# Mutating a minibinder against a family 28 glycosyl transferase protein

The target is a glycosyl transferase family 28 C-terminal domain-containing protein from Bacillota.

Target sequence: MIFVTVGTHEQGMNRLFIELDKLVEKGQITDEIFAQIGYSNYIPRNYKSKKMIGYDEMDENMRKSDIVITHGGPGSIFHPLKYNKVPIVVPRNPEFNEHVDNHQILFTKRLDENSKVIGVYDIENLDETIRNYNELSKKCNNYSSSKNEFIKKFDKAVLEIM

Starting binder: MSPEQQANEILLKLMEGASLVEILRDVKALAEDEEELREILAELREGFKEAEPTAGGYAEVLYHVLKKAFKKAEERQ

The predicted pose of the binder on its target:
């Protein structure tokens, strides 16, 4: 299952949902897709979508999906990461009237360069990225750590700065 | 920069390999005084204890606590 979310920003992301429809029609994607499309005017023809969903439904889809495709908002990026799922990130792009500036692109690139996400900056690369997801995600640095060890490091750092 | 963007910069430092000491020095500089610093640190500690024990879980806590702290700092100016 592929879960897609673009957050609640008032500008749409039609190019993402059009590309996904095209890939499903061509048989390039055979997985079930559920998409939260926000304010996008394009209505998917080949997969299920809703405009907005509540937090519990968002969290359920983040947990149960094999692949999460998200926009470049920090909250939407960290949500799958807390479940050790490396998101495919399609940052909102001002050239397509998806955002007023390029902050999502810059934020995504820095995470991508640090192997925390899989960035897709040109929508034509989405097919290859989905197809190679298992290989690409294995190259990413998703650490699980003992909570006790992390808290000990935090407490030690607090003592040093105080 | 907005409170969100300021929180993002500290978070990116952590994800780029900065130590918790370096991150907490940035938190100290953000705080108005020692009382506020202790409140922020306590909120971080409580959040980390309840978080998913993953990089994403800890990042989510750090992001939300810092965004709130930067918003308070912005309101004081």

However plausible they look, all structures and binding effects here are computed predictions, not measurements.

## Helix 4 beside the target's Lys82

Relative to the starting binder, Glu60→Asp weakens the predicted association with the target. Glu60, on binder helix 4, lies against the target's Lys82 and forms a salt bridge with it. Aspartate keeps the charge but is a carbon shorter, apparently too short: it only grazes target Phe78 and Lys82. The backbone hydrogen bond between binder Pro53 and target Ser145 also disappears. The starting binder remains the current lead.

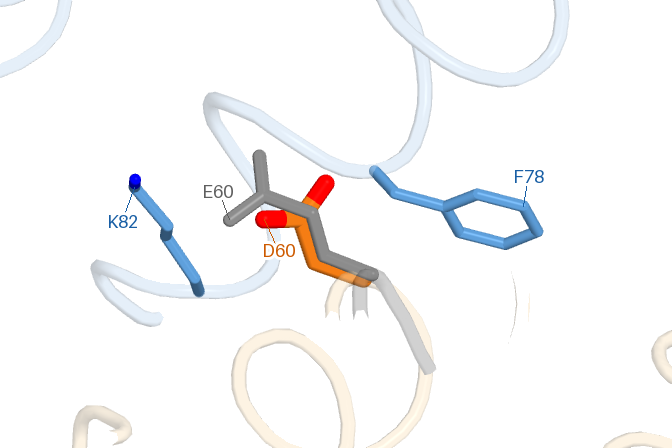
Glu60→Asp, with the old side chain in gray, the new one in orange, and target Phe78 and Lys82 in blue. Only one of the repeated predictions is pictured each time, with dashes for its possible hydrogen bonds; the text goes by what most predictions agree on, which may be fewer bonds.

The way I see it, Glu60→Leu is a large gain for predicted binding. Leucine gives up the salt bridge but still rests against target Lys82 and now reaches Phe78 too. Covering an aromatic ring and the lysine's hydrocarbon stem is probably worth more here than pairing charges. This mutant becomes the current lead.

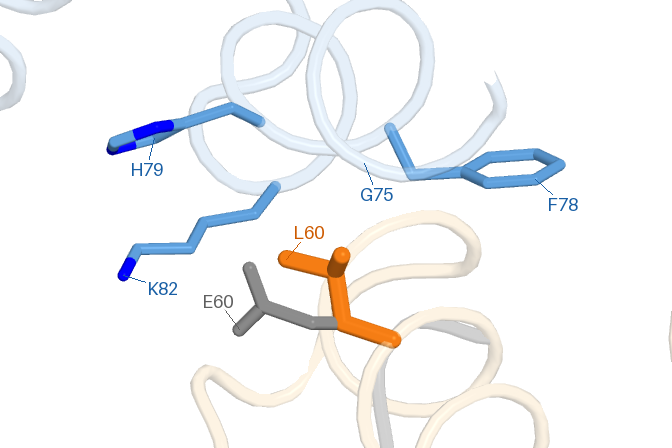
Glu60→Leu with target Gly75, Phe78, His79 and Lys82.

## The loop before helix 4 and its neighboring helices

According to the structural model, Phe48→Leu with Pro53→Phe sharply decreases binding. On binder helix 3, Leu48 still meets target Phe150 and Phe154, though with a smaller side chain. In the loop, Phe53 lies along target Ser145, Ser146 and Lys147 but lacks proline's backbone hydrogen bond to Ser145. Either a less rigid loop or thinner aromatic packing could be responsible. Neither mutation is kept.

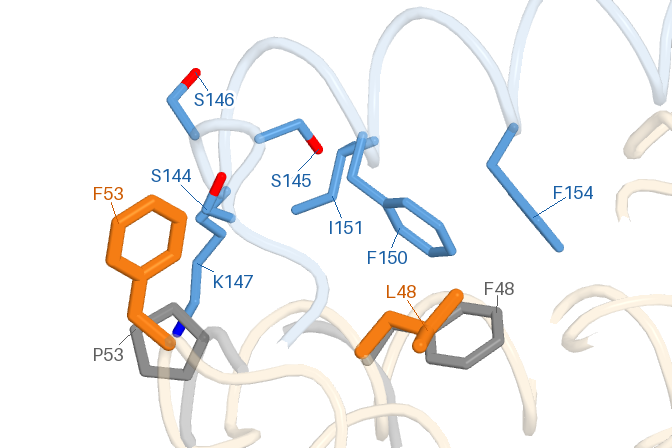
Phe48→Leu and Pro53→Phe with target Ser145, Lys147, Phe150 and Phe154.

The binder with Glu16→Tyr and Ala51→Tyr is a much weaker predicted hit than the current lead. On helix 1, Tyr16 trades a salt bridge with target Arg110 for packing and a hydrogen bond to that residue's backbone. In the loop, Tyr51 reaches target Lys82, while neighboring Glu52 loses target Tyr83. The missing charge or a crowded loop may explain the drop, and the pair is discarded.

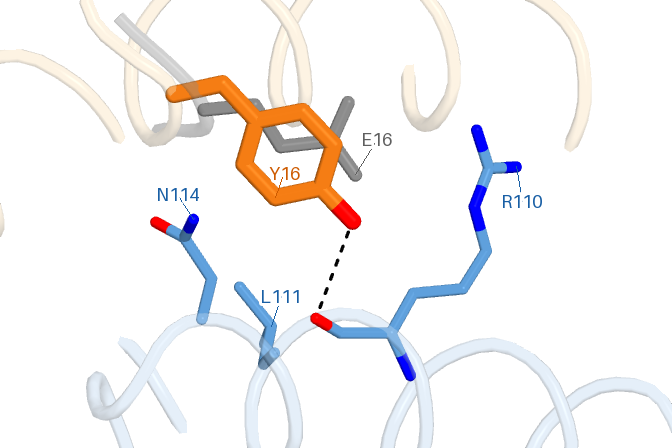
Glu16→Tyr with target Arg110, Leu111 and Asn114.

## Around the target's C-terminal helix and Phe78

The modelled interface after Lys28→Arg and Glu34→Arg is plausibly as stable as before. On binder helix 2, Arg28 touches target Ile161 and hydrogen-bonds to its backbone, just as lysine does. On helix 3, position 34 stays against target Met162 despite the charge reversal. The current lead stands.

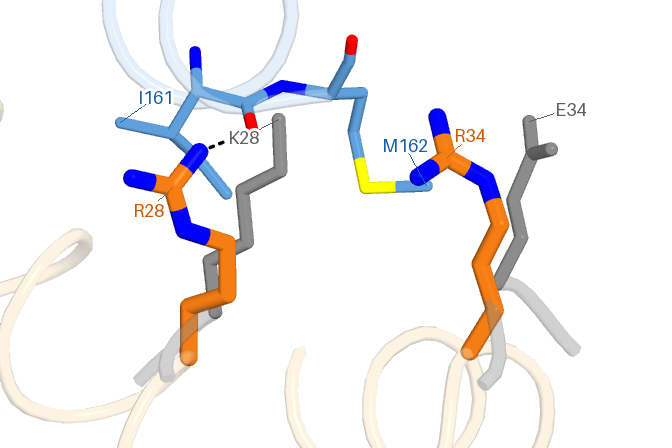
Lys28→Arg and Glu34→Arg with target Ile161 and Met162.

After Arg25→His and Leu60→Ile, the binder is expected to hold the target more loosely than the current lead does. His25, on helix 2, settles against target Ile161, which arginine only brushes. Ile60 keeps leucine's target partners, Phe78 and Lys82, so the contacts don't explain the loss. Isoleucine's branching near the backbone may suit the helix less well, but that change isn't isolated. Both are dropped.

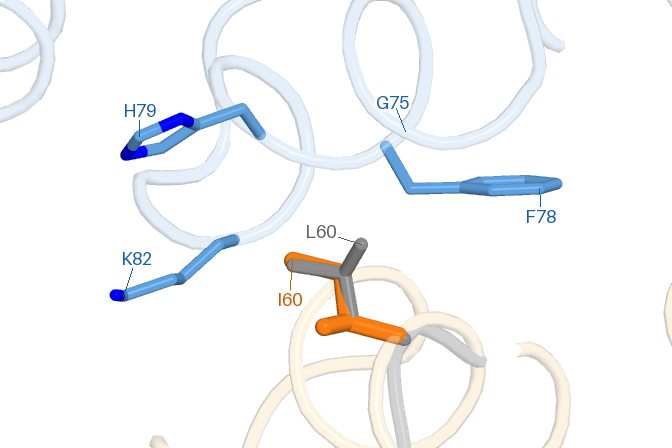
Leu60→Ile with target Gly75, Phe78, His79 and Lys82.

Relative to the current lead, Lys49→Met does not appreciably alter the predicted association. This helix 3 residue hydrogen-bonds to target Lys147 through its own backbone and leans on target Ile151. Methionine does both, suggesting that the lysine's charge matters little. It isn't carried forward.

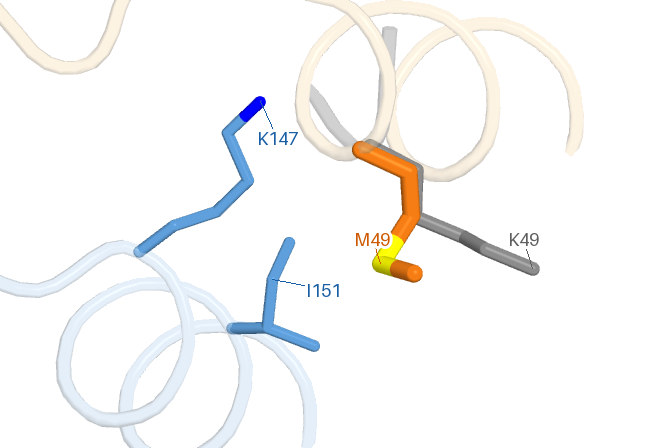
Lys49→Met with target Lys147 and Ile151.

## Helix 1 and the entry to helix 4

As I read the prediction, Met15→Gln with Glu52→Trp is a non-event for binding. On helix 1, Gln15 retains target Phe78 and Leu111 but lets go of Lys116. In the loop, Trp52 meets target Lys82 and Tyr83 as glutamate does, and binder Tyr58 gains a hydrogen bond to the backbone of target Ser145. Both positions may be tolerant, or their effects may cancel. The current lead is unchanged.

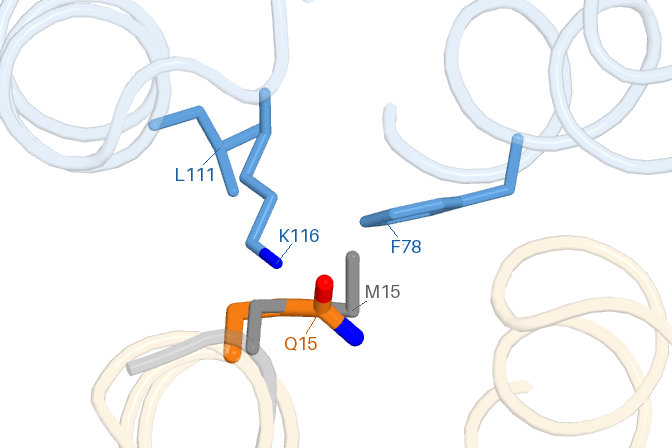
Met15→Gln with target Phe78, Leu111 and Lys116.

In the structural model, Glu16→Asn with Gly57→Gln greatly decreases binding. Asn16 still touches target Asn114 but cannot form the salt bridge to Arg110. Gln57, on helix 4, presses against target Lys82, while binder Thr54 loses its packing and hydrogen bond there and binder Glu52 loses target Tyr83. New helix 1 contacts with target Asp101 and Phe107 evidently don't compensate. Either mutation could be costly, and neither stays.

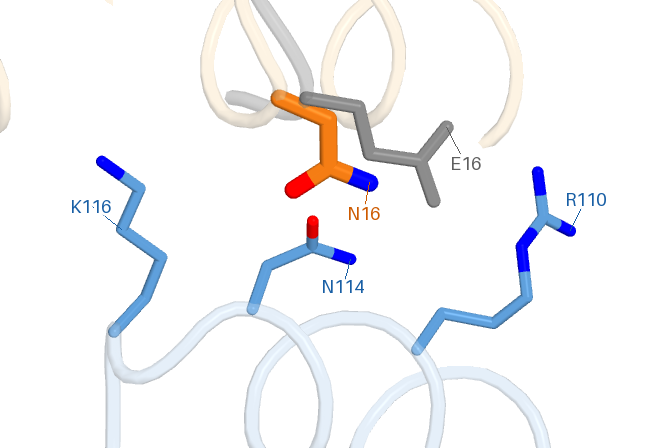
Glu16→Asn with target Arg110, Asn114 and Lys116.

With Gly57→Glu alone, the binder is a far weaker predicted hit than the current lead. Glycine hardly reaches target Lys82, whereas glutamate makes a salt bridge with it. But binder Glu52 comes away from target Lys82 and Tyr83, and binder Thr54 loses its hydrogen bond to the Lys82 backbone. I infer that a side chain at 57 displaces the loop, costing more than a salt bridge repays. Glycine stays.

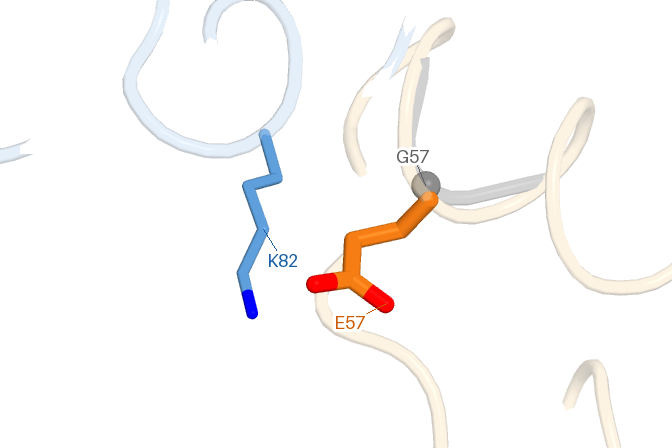
Gly57→Glu with target Lys82.

The modelled interface after Gln5→Glu and Leu12→Asp is plausibly much less stable. Both sit on helix 1. Glu5 loses glutamine's hydrogen bond to target His103 and puts a negative charge near target Asp101. Leu12 nestles among target Phe107, Arg110 and Leu111, whereas aspartate retains only Phe107. Binder Glu9 also loses its salt bridge to target Arg110. Repulsion and a charge in a greasy patch are both likely penalties, and the mutant is dropped.

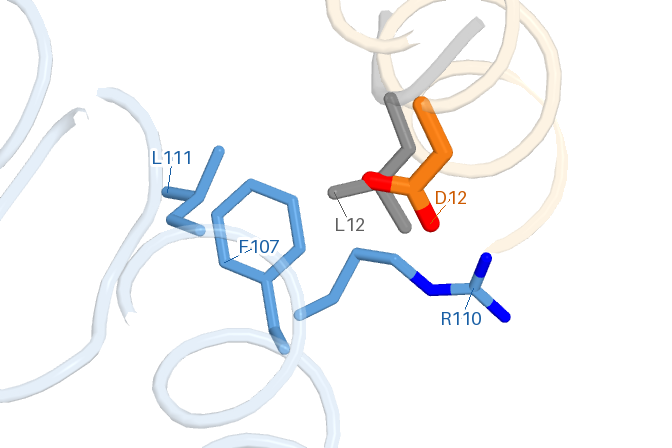
Leu12→Asp with target Phe107, Arg110 and Leu111.

After Glu9→Ala and Pro53→Trp, the binder is predicted to hold on far more loosely than the current lead. Alanine removes a helix 1 salt bridge to target Arg110 and offers nothing in exchange. Trp53 stays against target Lys147, but its backbone bonds to Ser144 in place of Ser145, and binder Lys49 slips off target Ile151. I can't divide the cost between the lost charge and the altered loop. Neither mutation is retained.

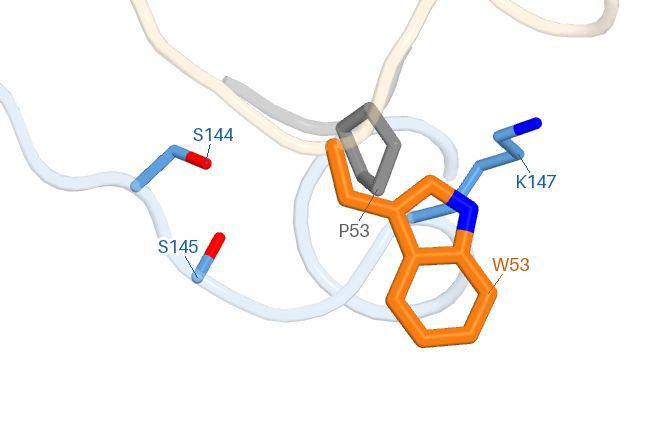
Pro53→Trp with target Ser144, Ser145 and Lys147.

## Along the target helix from Gly75 to Lys82

Relative to the current lead, Arg38→Lys with Leu60→Arg greatly weakens the computed association. Lys38, on helix 3, preserves the contact with target Met162. Arg60 stretches along target Phe78, His79 and Lys82 and hydrogen-bonds to the Gly75 backbone, but brings its positive charge close to Lys82. That repulsion is my main suspect, though the pair doesn't prove it. The current lead stays.

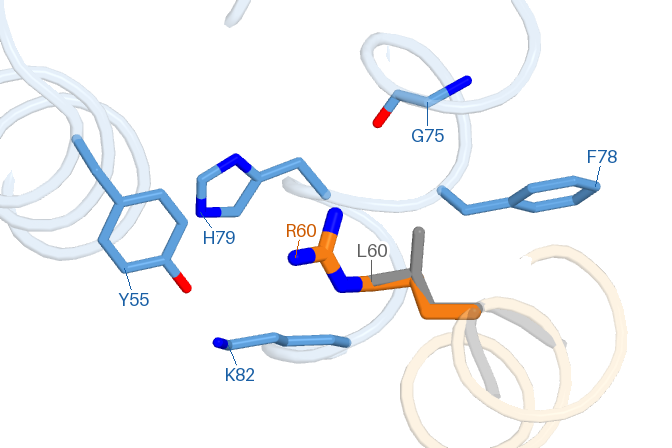
Leu60→Arg with target Gly75, Phe78, His79 and Lys82.

The way I see it, Gly56→Ser is a large loss for predicted binding. This helix 4 glycine just skims target Phe78, Leu81 and Lys82. Serine contacts Leu81 and hydrogen-bonds to target Asn142, yet binder Thr54 loses its hold on target Lys82 and binder Glu52 leaves target Tyr83. Even a small side chain here seems to unseat the loop, so glycine remains.

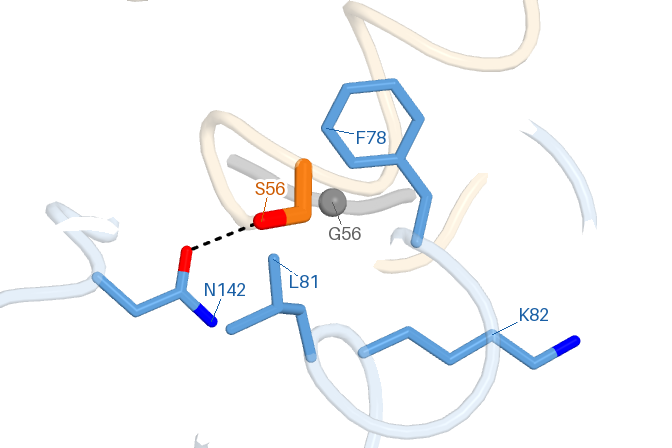
Gly56→Ser with target Phe78, Leu81, Lys82 and Asn142.

## The target surface from Lys147 to Met162

According to the structural model, Glu50→Lys leaves binding essentially unaffected. With either charge, this helix 3 position makes only glancing contact with target Lys147, which probably explains its tolerance. A salt bridge appears between binder Arg25 and target Glu160 without evident benefit. The mutation isn't adopted.

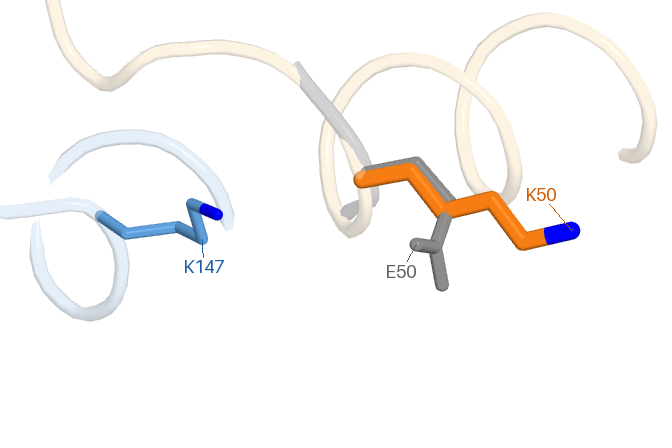
Glu50→Lys with target Lys147.

The binder with Glu32→Ala and Lys49→Met is predicted to be a hit comparable to the current lead. Position 32, in the loop between helices 2 and 3, has no lasting target contact as either residue. Met49 again preserves the backbone hydrogen bond to target Lys147 and the contact with Ile151. Neither goes forward.

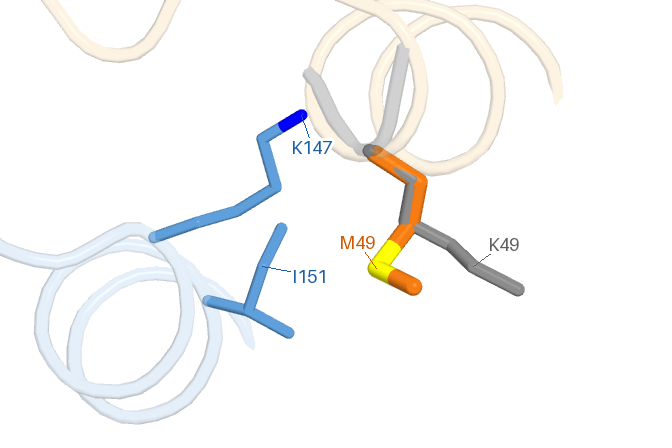
Lys49→Met beside target Lys147 and Ile151.

The modelled interface after Leu14→Phe and Glu34→Arg is plausibly more stable. On helix 1, Leu14 has no consistent target partner, but phenylalanine reaches target Phe150. Arg34 replaces packing against target Met162 with a hydrogen bond to its backbone. Binder Leu11, Leu41 and Tyr63 gain target Phe107, Phe154 and Phe78, respectively, while binder Leu60 leaves target Lys82. Since Arg34 was part of a neutral pair earlier, I suspect the new ring, but Phe14 is untested alone. This mutant becomes the current lead.

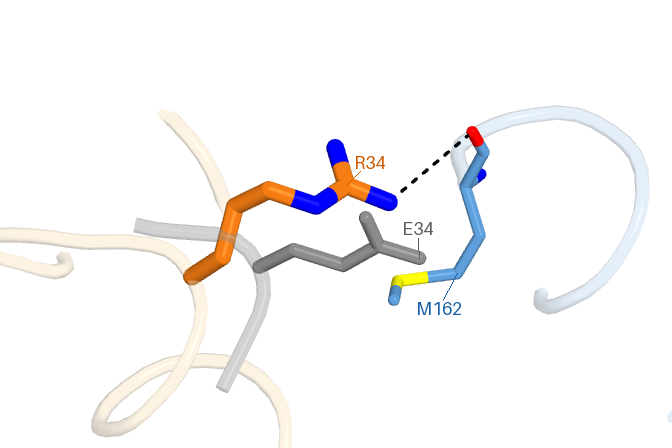
Glu34→Arg with target Met162.

After Arg38→His and Leu41→Met, the binder is expected to hold on about as tightly as the current lead. Both lie on helix 3. His38 meets target Met162, which Arg38 no longer reliably touches in this lead. Met41 only skirts target Phe154, Val158 and Met162, where leucine sits snugly, and binder Leu24 loses target Ile161. Gains and losses may offset each other, and the pair isn't kept.

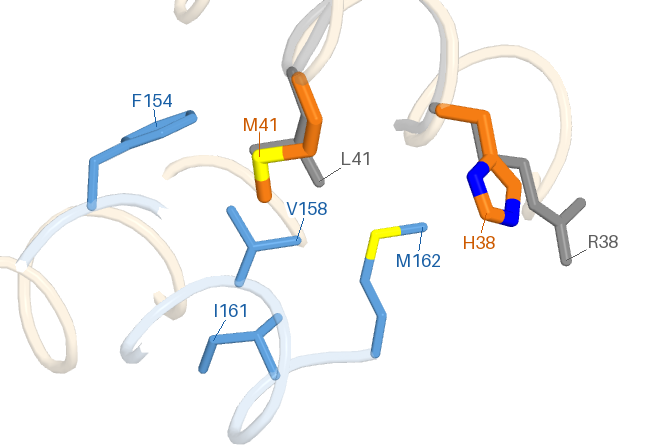
Leu41→Met and Arg38→His with target Phe154, Val158, Ile161 and Met162.

## The whole interface

The best design carries Leu14→Phe, Glu34→Arg and Glu60→Leu. It is predicted to bind far better than the starting binder, and its interface is modelled with confidence.

Final binder: MSPEQQANEILLKFMEGASLVEILRDVKALAEDREELREILAELREGFKEAEPTAGGYALVLYHVLKKAFKKAEERQ

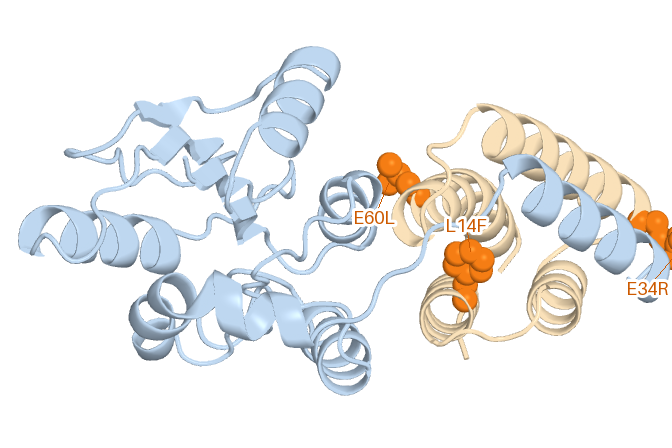
The final complex, with the target in pale blue, the binder in pale orange, and the side chains that differ from the start as orange spheres.

The predictions favor hydrophobic cover for the target's phenylalanines. The clearest case is leucine at binder position 60, against target Phe78. Binder Leu11 and Leu12 cover target Phe107, while binder Phe14, Leu20, Leu24, Leu41 and Phe48 line the target helix bearing Phe150 and Phe154, though their individual contributions are untested.

They also favor keeping binder Glu9 and Glu16 paired with target Arg110, and binder Pro53 bonded to the backbone of target Ser145, although that evidence comes from double mutants. Single mutants support glycine at binder positions 56 and 57, apparently because it lets the loop's Glu52 and Thr54 settle by target Lys82 and Tyr83. Binder positions 32, 49 and 50 look permissive.

By these predictions, avoid side chains at those glycines, bulky aromatics in place of the loop proline, charges on the hydrophobic patches, and like charges beside target Lys82 or Asp101. A new hydrogen bond or salt bridge appears to be a poor trade when it unseats the loop next door.